The target is a BrnT family toxin from Cytophagales.

Target sequence: MAEFQWDSANIKHVIQDYPERANTTEEVESLFDDPKFNPLPDRVDSRGEQQYSGVGRSNQNRLLFVAFSVRNGQIRPISCRPAGRKARDSYAQDQEKTD

Starting nanobody, numbered sequentially along its chain: QVQLVESGGGLVQPGGSLRLSCVDSRSSLRVIRANWYRQAPGKERELVAALIGRNLAIYADSVKGRFTISRDNAKNTVYLQMRDLKPEDTAVYYCNLLLEGSRRYTPWGQGTQVTVSS

Here is the predicted structure of the unmutated complex.
Amino acid sequence: MAEFQWDSANIKHVIQDYPERANTTEEVESLFDDPKFNPLPDRVDSRGEQQYSGVGRSNQNRLLFVAFSVRNGQIRPISCRPAGRKARDSYAQDQEKTD
Amino acid sequence: QVQLVESGGGLVQPGGSLRLSCVDSRSSLRVIRANWYRQAPGKERELVAALIGRNLAIYADSVKGRFTISRDNAKNTVYLQMRDLKPEDTAVYYCNLLLEGSRRYTPWGQGTQVTVSS
């Protein structure tokens, strides 16, 4: 069973609609391997689906913001973009430690 | 040599509780992600719970509110606390871990059997 859910709809929105962002599915997925990645609930959409967001460092050493949902136990990315200055500053201050 | 060990299963009555454990005996590395899966006879292995990043736990709809995934970094152990168990929770439970610095999840262990029967 695949850990991530990609179909034509979210590939279009996450990758194809924003070519300037140079996103790939591989890089988006790599954010979830960052030990400092700390996603939080963001919003519940009009269909009742819980959305999450967080900032992570990718396998290309970019600091990216990702929004996603979880469906059938799979992570479904919704959007991914370069982190803004506030998020970059917050990420740099966060400590890499086990709780 | 990587050896993941699941334990804590057993026979329990409906409504009962069990706590499953998952440990990698080889490593002191921090657990980045962890998954619990289950597989009933004749069915595909399905995700039950996952730890993603530092603070996010996600669950299959069928276990939400009854199961809790957690980790104890001092023991390098991941747990699945199961409460209000039902006959449909009967399965072999497996875990795998993504450790800091690794590019692959740990190989499957033998799993631990959970049987919920009146």

All structures and binding effects described here were computed by a model, and none was measured.

## Candidate 1: R30N and R33E

Both substitutions fell in the binder's CDR1. Arg30 lay against target Glu96 and Lys97, while Arg33 formed salt bridges with target Glu3 and Asp33 and touched Phe32. Predicted binding was far weaker, and the model could not place the binder reliably. Glutamate between two acids would probably be repelled, although the two substitutions cannot be judged separately.

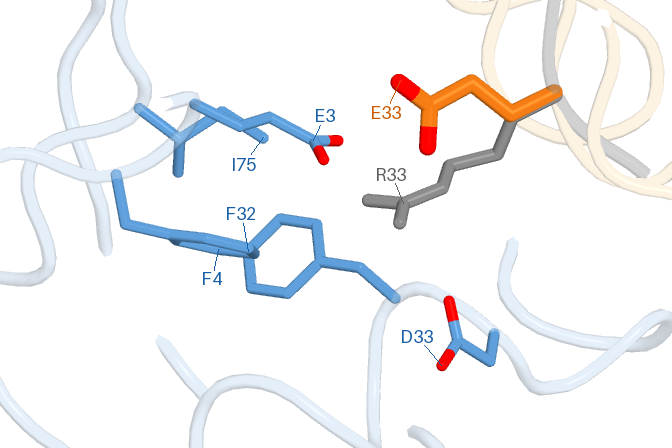
R33E overlaid on the parent's pose near target Glu3, Phe32 and Asp33, with the old side chain gray, the new orange and the target blue. These views use one predicted model apiece and draw its polar contacts as dashes; the text goes by what most predictions agree on, which may be fewer bonds.

## Candidate 2: A57T

Binder Ala57, in CDR2, had no consistent contact with the target. The substitution was predicted to be harmless but brought no gain, so the parent stayed. Threonine also made no lasting contact, which likely explains the tolerance.

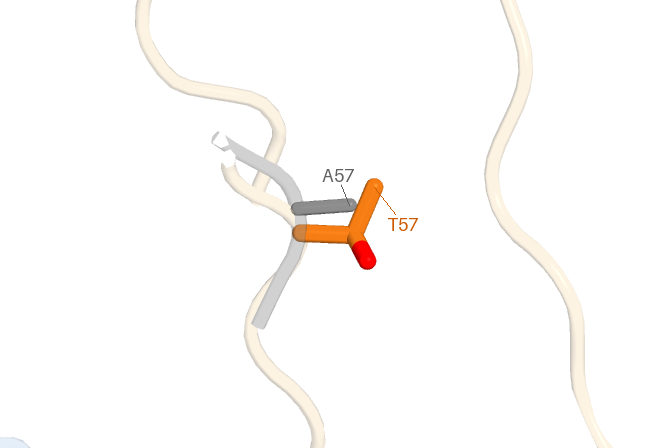
A57T, with no target residue close enough to draw.

## Candidate 3: I52S and L56F

In CDR2, Ile52 packed against target Phe37 and Ile75, and Leu56 against target Pro39, Tyr52 and Phe68. The candidate scored below the parent. Its placement was uncertain. Serine may have left a hydrophobic gap, or phenylalanine may have crowded its neighbours.

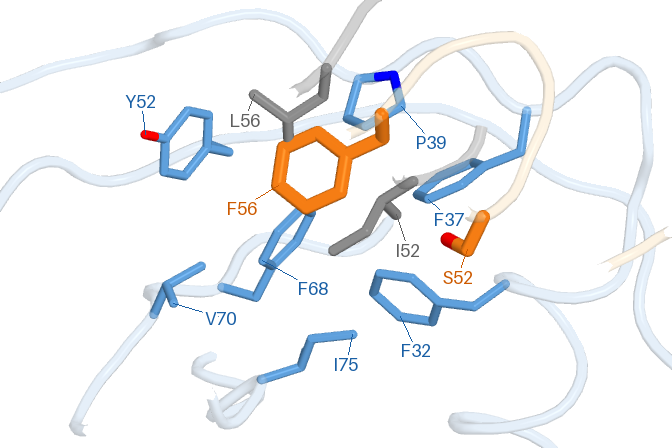
I52S and L56F among target Phe37, Pro39, Tyr52, Phe68 and Ile75.

## Candidate 4: R33H and G53S

Binder Arg33 bridged target Glu3 and Asp33, while Gly53 in CDR2 grazed target Phe37 and Pro39. By the model, this candidate was much less likely to bind. No dependable pose emerged. Histidine is shorter than arginine and mostly uncharged, a plausible cause, but serine could have contributed.

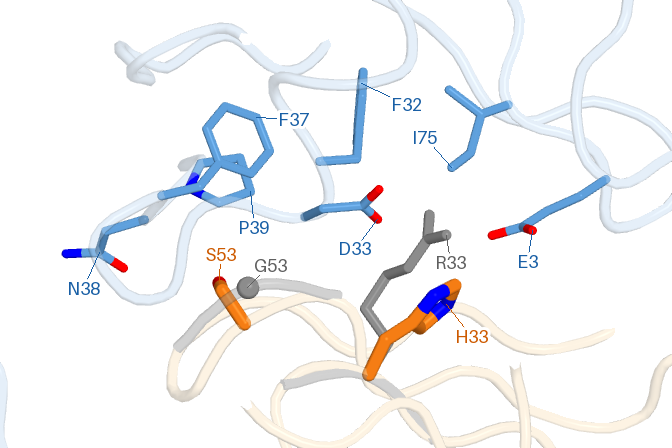
R33H and G53S overlaid on the parent's pose near target Glu3, Asp33, Phe37 and Pro39.

## Candidate 5: A57T and Y105R

Binder Ala57 made no regular contact, and Tyr105 in CDR3 only brushed target Glu3. Predicted binding was stronger, and both substitutions passed into the new parent. Arg105 formed a salt bridge with Glu3, and binder Ile58 gained contact with target Tyr52. Since A57T alone had been neutral, the new charge pair probably accounts for the gain.

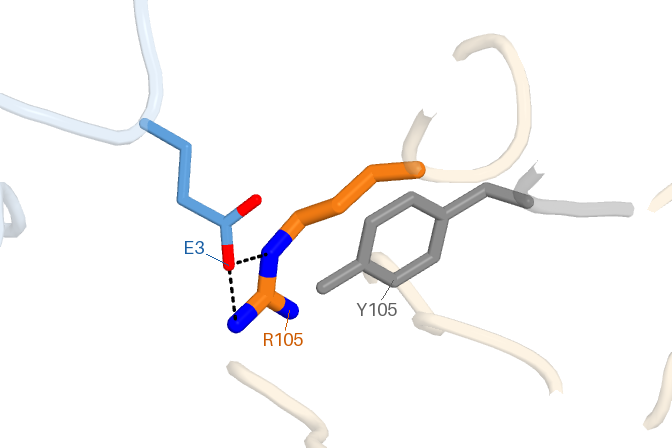
Y105R beside target Glu3.

## Candidate 6: R54T

Arg54 in CDR2 lay along target Pro35, Lys36 and Asn38, hydrogen-bonded to the backbones of Phe37 and Gln95, and formed a salt bridge with Asp94. The substitution was predicted to be harmful. Threonine made only a hydrogen bond to Asn38, apparently being too short to span both target loops.

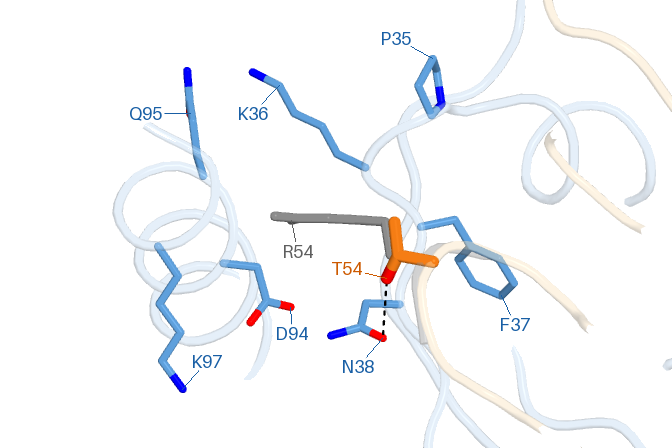
R54T near target Pro35, Asn38, Asp94 and Gln95.

## Candidate 7: R33F

Besides its two salt bridges, binder Arg33 touched target Phe32 and hydrogen-bonded to its backbone. This candidate scored far below the parent. The model found no convincing arrangement. Phenylalanine can supply neither charge nor hydrogen bonds, suggesting that arginine's polar end mattered most.

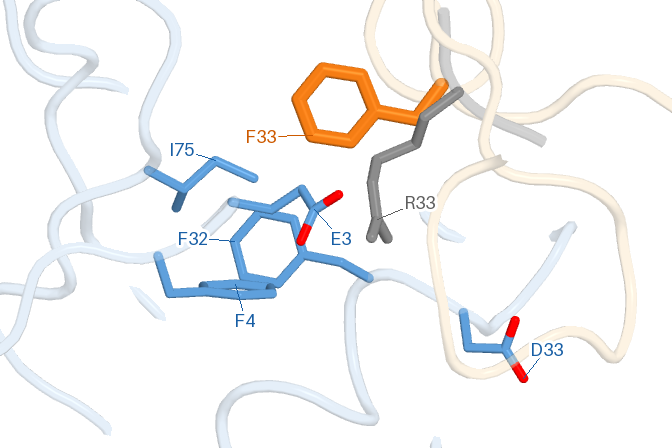
R33F near target Glu3, Phe32 and Asp33.

## Candidate 8: R30S

In this parent, binder Arg30 formed a salt bridge with target Glu96. Predicted binding was weaker with serine. It made no sustained contact, presumably lacking the reach and charge to engage that acid.

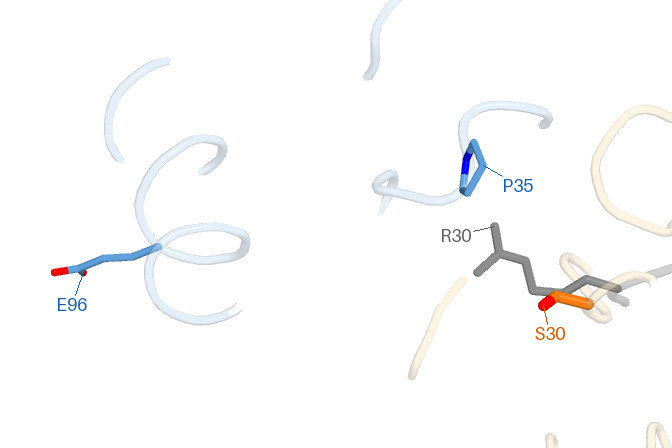
R30S near target Pro35 and Glu96.

## Candidate 9: I32P

Ile32 in CDR1 rested against target Asp33 and Pro35. The substitution was predicted to be helpful and was carried forward. Proline kept the Pro35 contact, and the binder shifted: its Ile52 now met target Phe37 and Pro39, while some contacts elsewhere disappeared. Proline restricts the backbone, so it may have held CDR1 in a favorable shape.

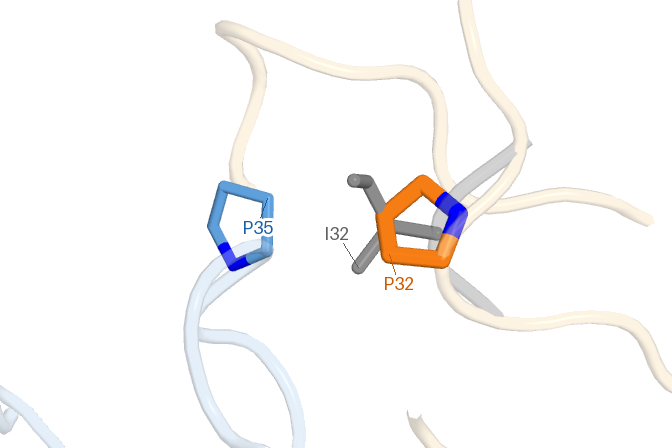
I32P beside target Pro35, with the old binder overlaid on the new pose.

## Candidate 10: S102Y

Ser102 in CDR3 lightly touched target Asp33 and Pro35. The model rated the candidate less likely to bind. Tyrosine made equally slight contact, and binder Leu98 lost its packing against Pro35. The larger ring may have disturbed CDR3 without finding a partner.

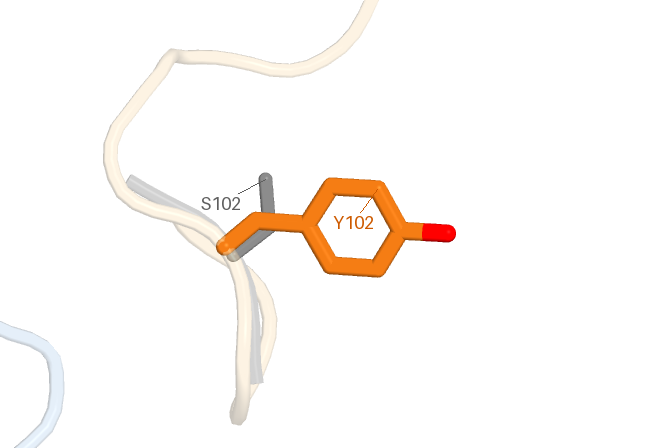
S102Y, with no target residue near enough to show.

## Candidate 11: G53F

Binder Gly53 just skimmed target Phe37 and Asn38. Predicted binding was far weaker. Phenylalanine packed against target Phe32, Phe37 and Pro39, but the pose moved, and binder Pro32 and Ile52 lost their packing. The ring probably displaced its neighbours, showing how new contacts can come at a net cost.

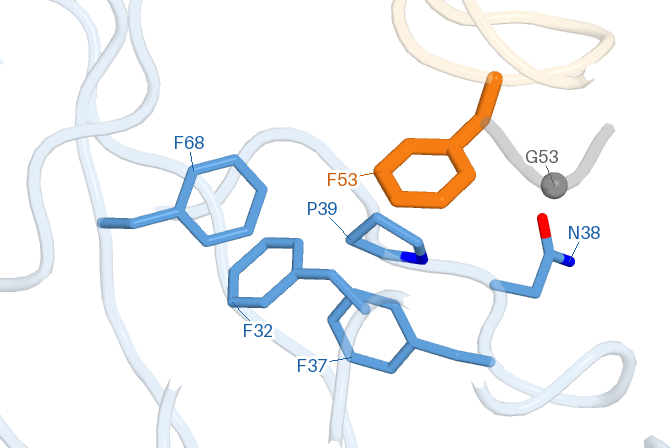
G53F among target Phe32, Phe37 and Pro39.

## Candidate 12: R33Y

Binder Arg33 still paired with target Glu3 and Asp33 and bonded to the Phe32 backbone. The substitution was predicted to be very harmful. Tyrosine packed against Phe32 but replaced none of those polar interactions. Its hydroxyl was apparently no substitute for a positive charge.

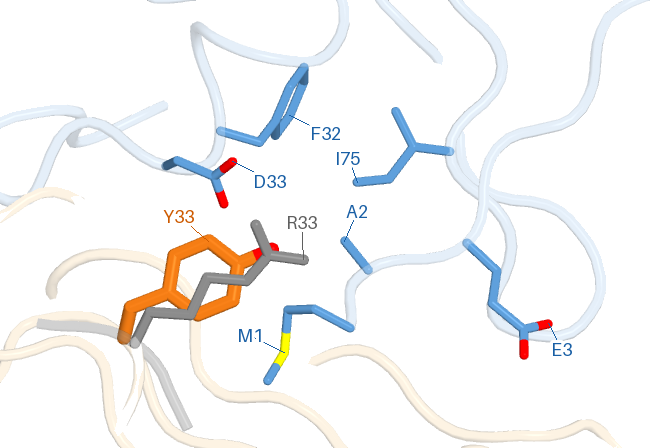
R33Y near target Glu3, Phe32 and Asp33.

## Candidate 13: I52D

Binder Ile52 sat against target Phe37 and Pro39. With aspartate, the candidate scored far below the parent. No trustworthy pose was found. Burying a charge against hydrophobic residues strips away its water without compensation, which likely explains the loss.

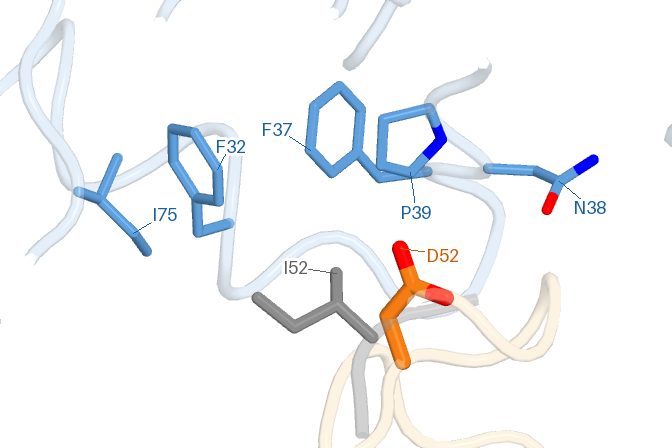
I52D overlaid on the parent's pose near target Phe32, Phe37, Pro39 and Ile75.

## Candidate 14: P32V

Binder Pro32 packed against target Pro35. Valine was predicted to be harmful. It kept the same contact, so contacts do not explain the result. Proline's advantage over both valine and isoleucine is consistent with an effect on loop shape.

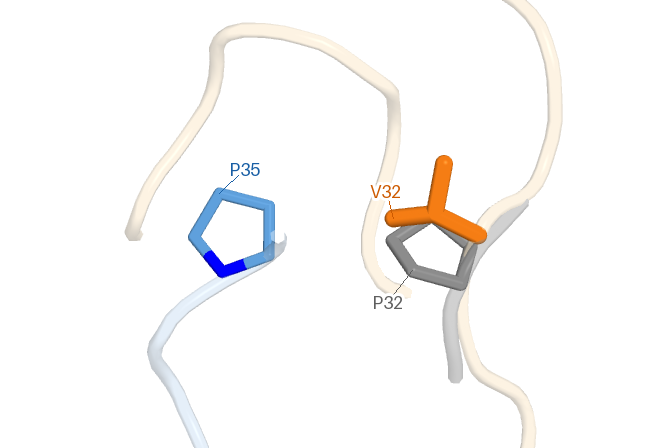
P32V beside target Pro35.

## Candidate 15: E100A

Glu100 in CDR3 had only a glancing contact with target Pro35. The candidate was less likely to bind, by the model. Alanine touched as little, while binder Asp61 lost contact with target Asn72, and binder Leu98 with target Pro35. Any effect was probably indirect.

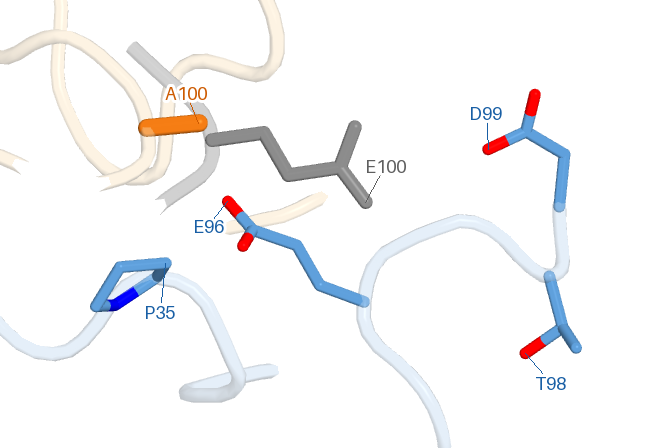
E100A near target Pro35 and Glu96.

## Candidate 16: R33F and R54H

Binder Arg33 held target Glu3 and Asp33, while Arg54 engaged target Asn38 and Asp94. Together, the substitutions made predicted binding much weaker. In a shifted pose, the phenylalanine merely touched target Phe32, and the histidine target Pro35. Losing both residues' salt bridges was the likely cause, though histidine's share is unknown.

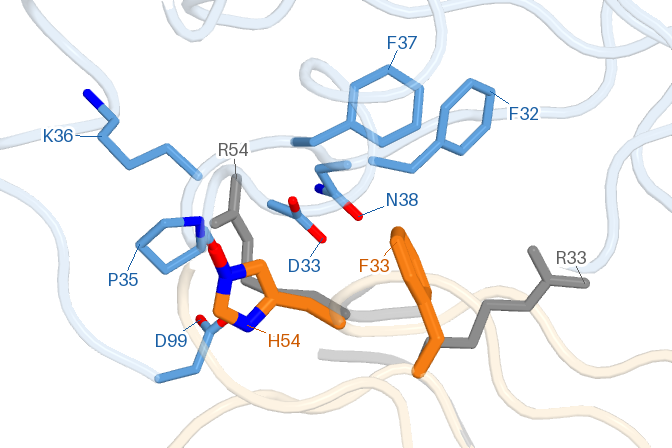
R33F and R54H near target Phe32, Asp33, Pro35 and Asn38, with the old binder overlaid on the new pose.

## Candidate 17: L98K

Leu98 in CDR3 lay against target Asp33 and Pro35. The candidate scored above the parent and replaced it. Lysine formed a salt bridge with Asp33 and touched target Glu3. The binder shifted, its Asn35 and Leu47 meeting target Gly73 as its Ile52 left target Phe37 and Pro39. A positive charge probably suited this acidic patch better than a hydrocarbon.

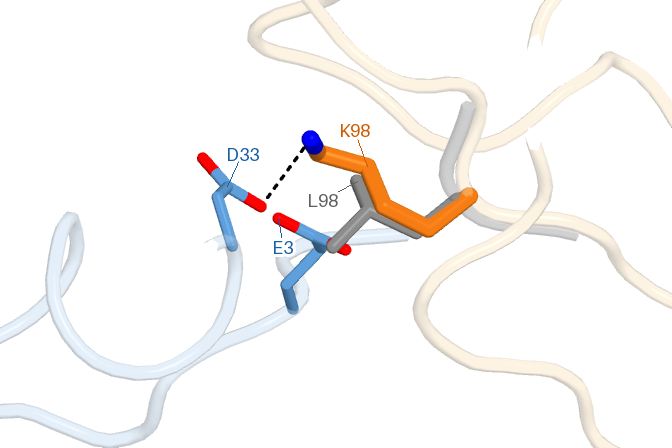
L98K near target Glu3 and Asp33, with the old binder overlaid on the new pose.

## Candidate 18: R54Y

Binder Arg54 now touched target Pro35, Lys36, Asn38 and Glu96, with a backbone hydrogen bond to Phe37. Predicted binding was far weaker with tyrosine, which retained only the Pro35 contact. Like threonine and histidine, it seemed unable to match arginine's long, flexible reach.

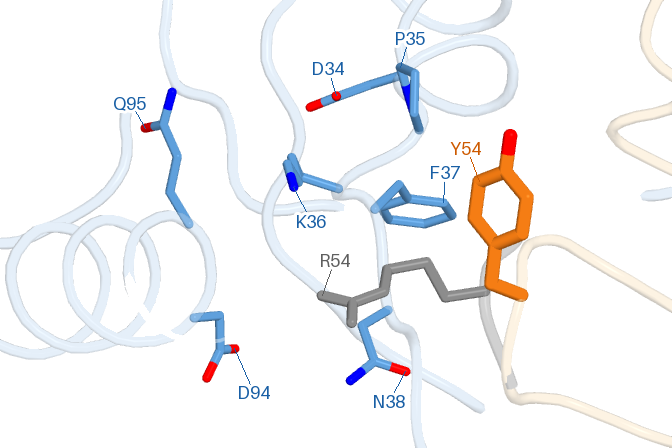
R54Y near target Pro35, Lys36, Phe37 and Asn38.

## What the target wants

The best design was candidate 17, carrying I32P, A57T, L98K and Y105R. It scored far above the starting nanobody, with a confidently predicted interface.

Final sequence: QVQLVESGGGLVQPGGSLRLSCVDSRSSLRVPRANWYRQAPGKERELVAALIGRNLTIYADSVKGRFTISRDNAKNTVYLQMRDLKPEDTAVYYCNLKLEGSRRRTPWGQGTQVTVSS

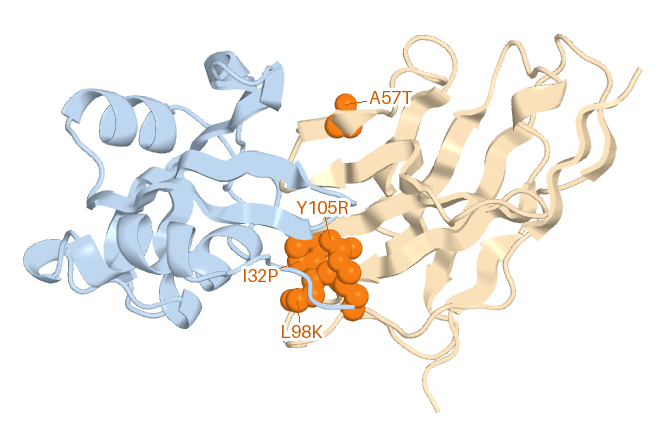
The final complex, with the target pale blue, the binder pale orange and substituted side chains as orange spheres.

The predictions favor long, positive side chains facing target Glu3 and Asp33: arginine at binder position 33, supported by Lys98 and Arg105. They also favor arginine at binder position 54, along the target loop from Pro35 to Asn38.

Binder Ile52, Leu56 and Ile58 supplied aliphatic packing on the target's hydrophobic surface, including Phe32, Tyr52, Phe68, Val70 and Ile75, though only position 52 was tested alone. Proline was preferred at binder position 32, and glycine at 53.

The model argues against replacing binder Arg33 or Arg54, putting an acid at 52, or adding bulky rings at 53 or 102. Trimming binder Arg30 or Glu100 was also predicted to be harmful, so sparse contacts did not make a residue expendable.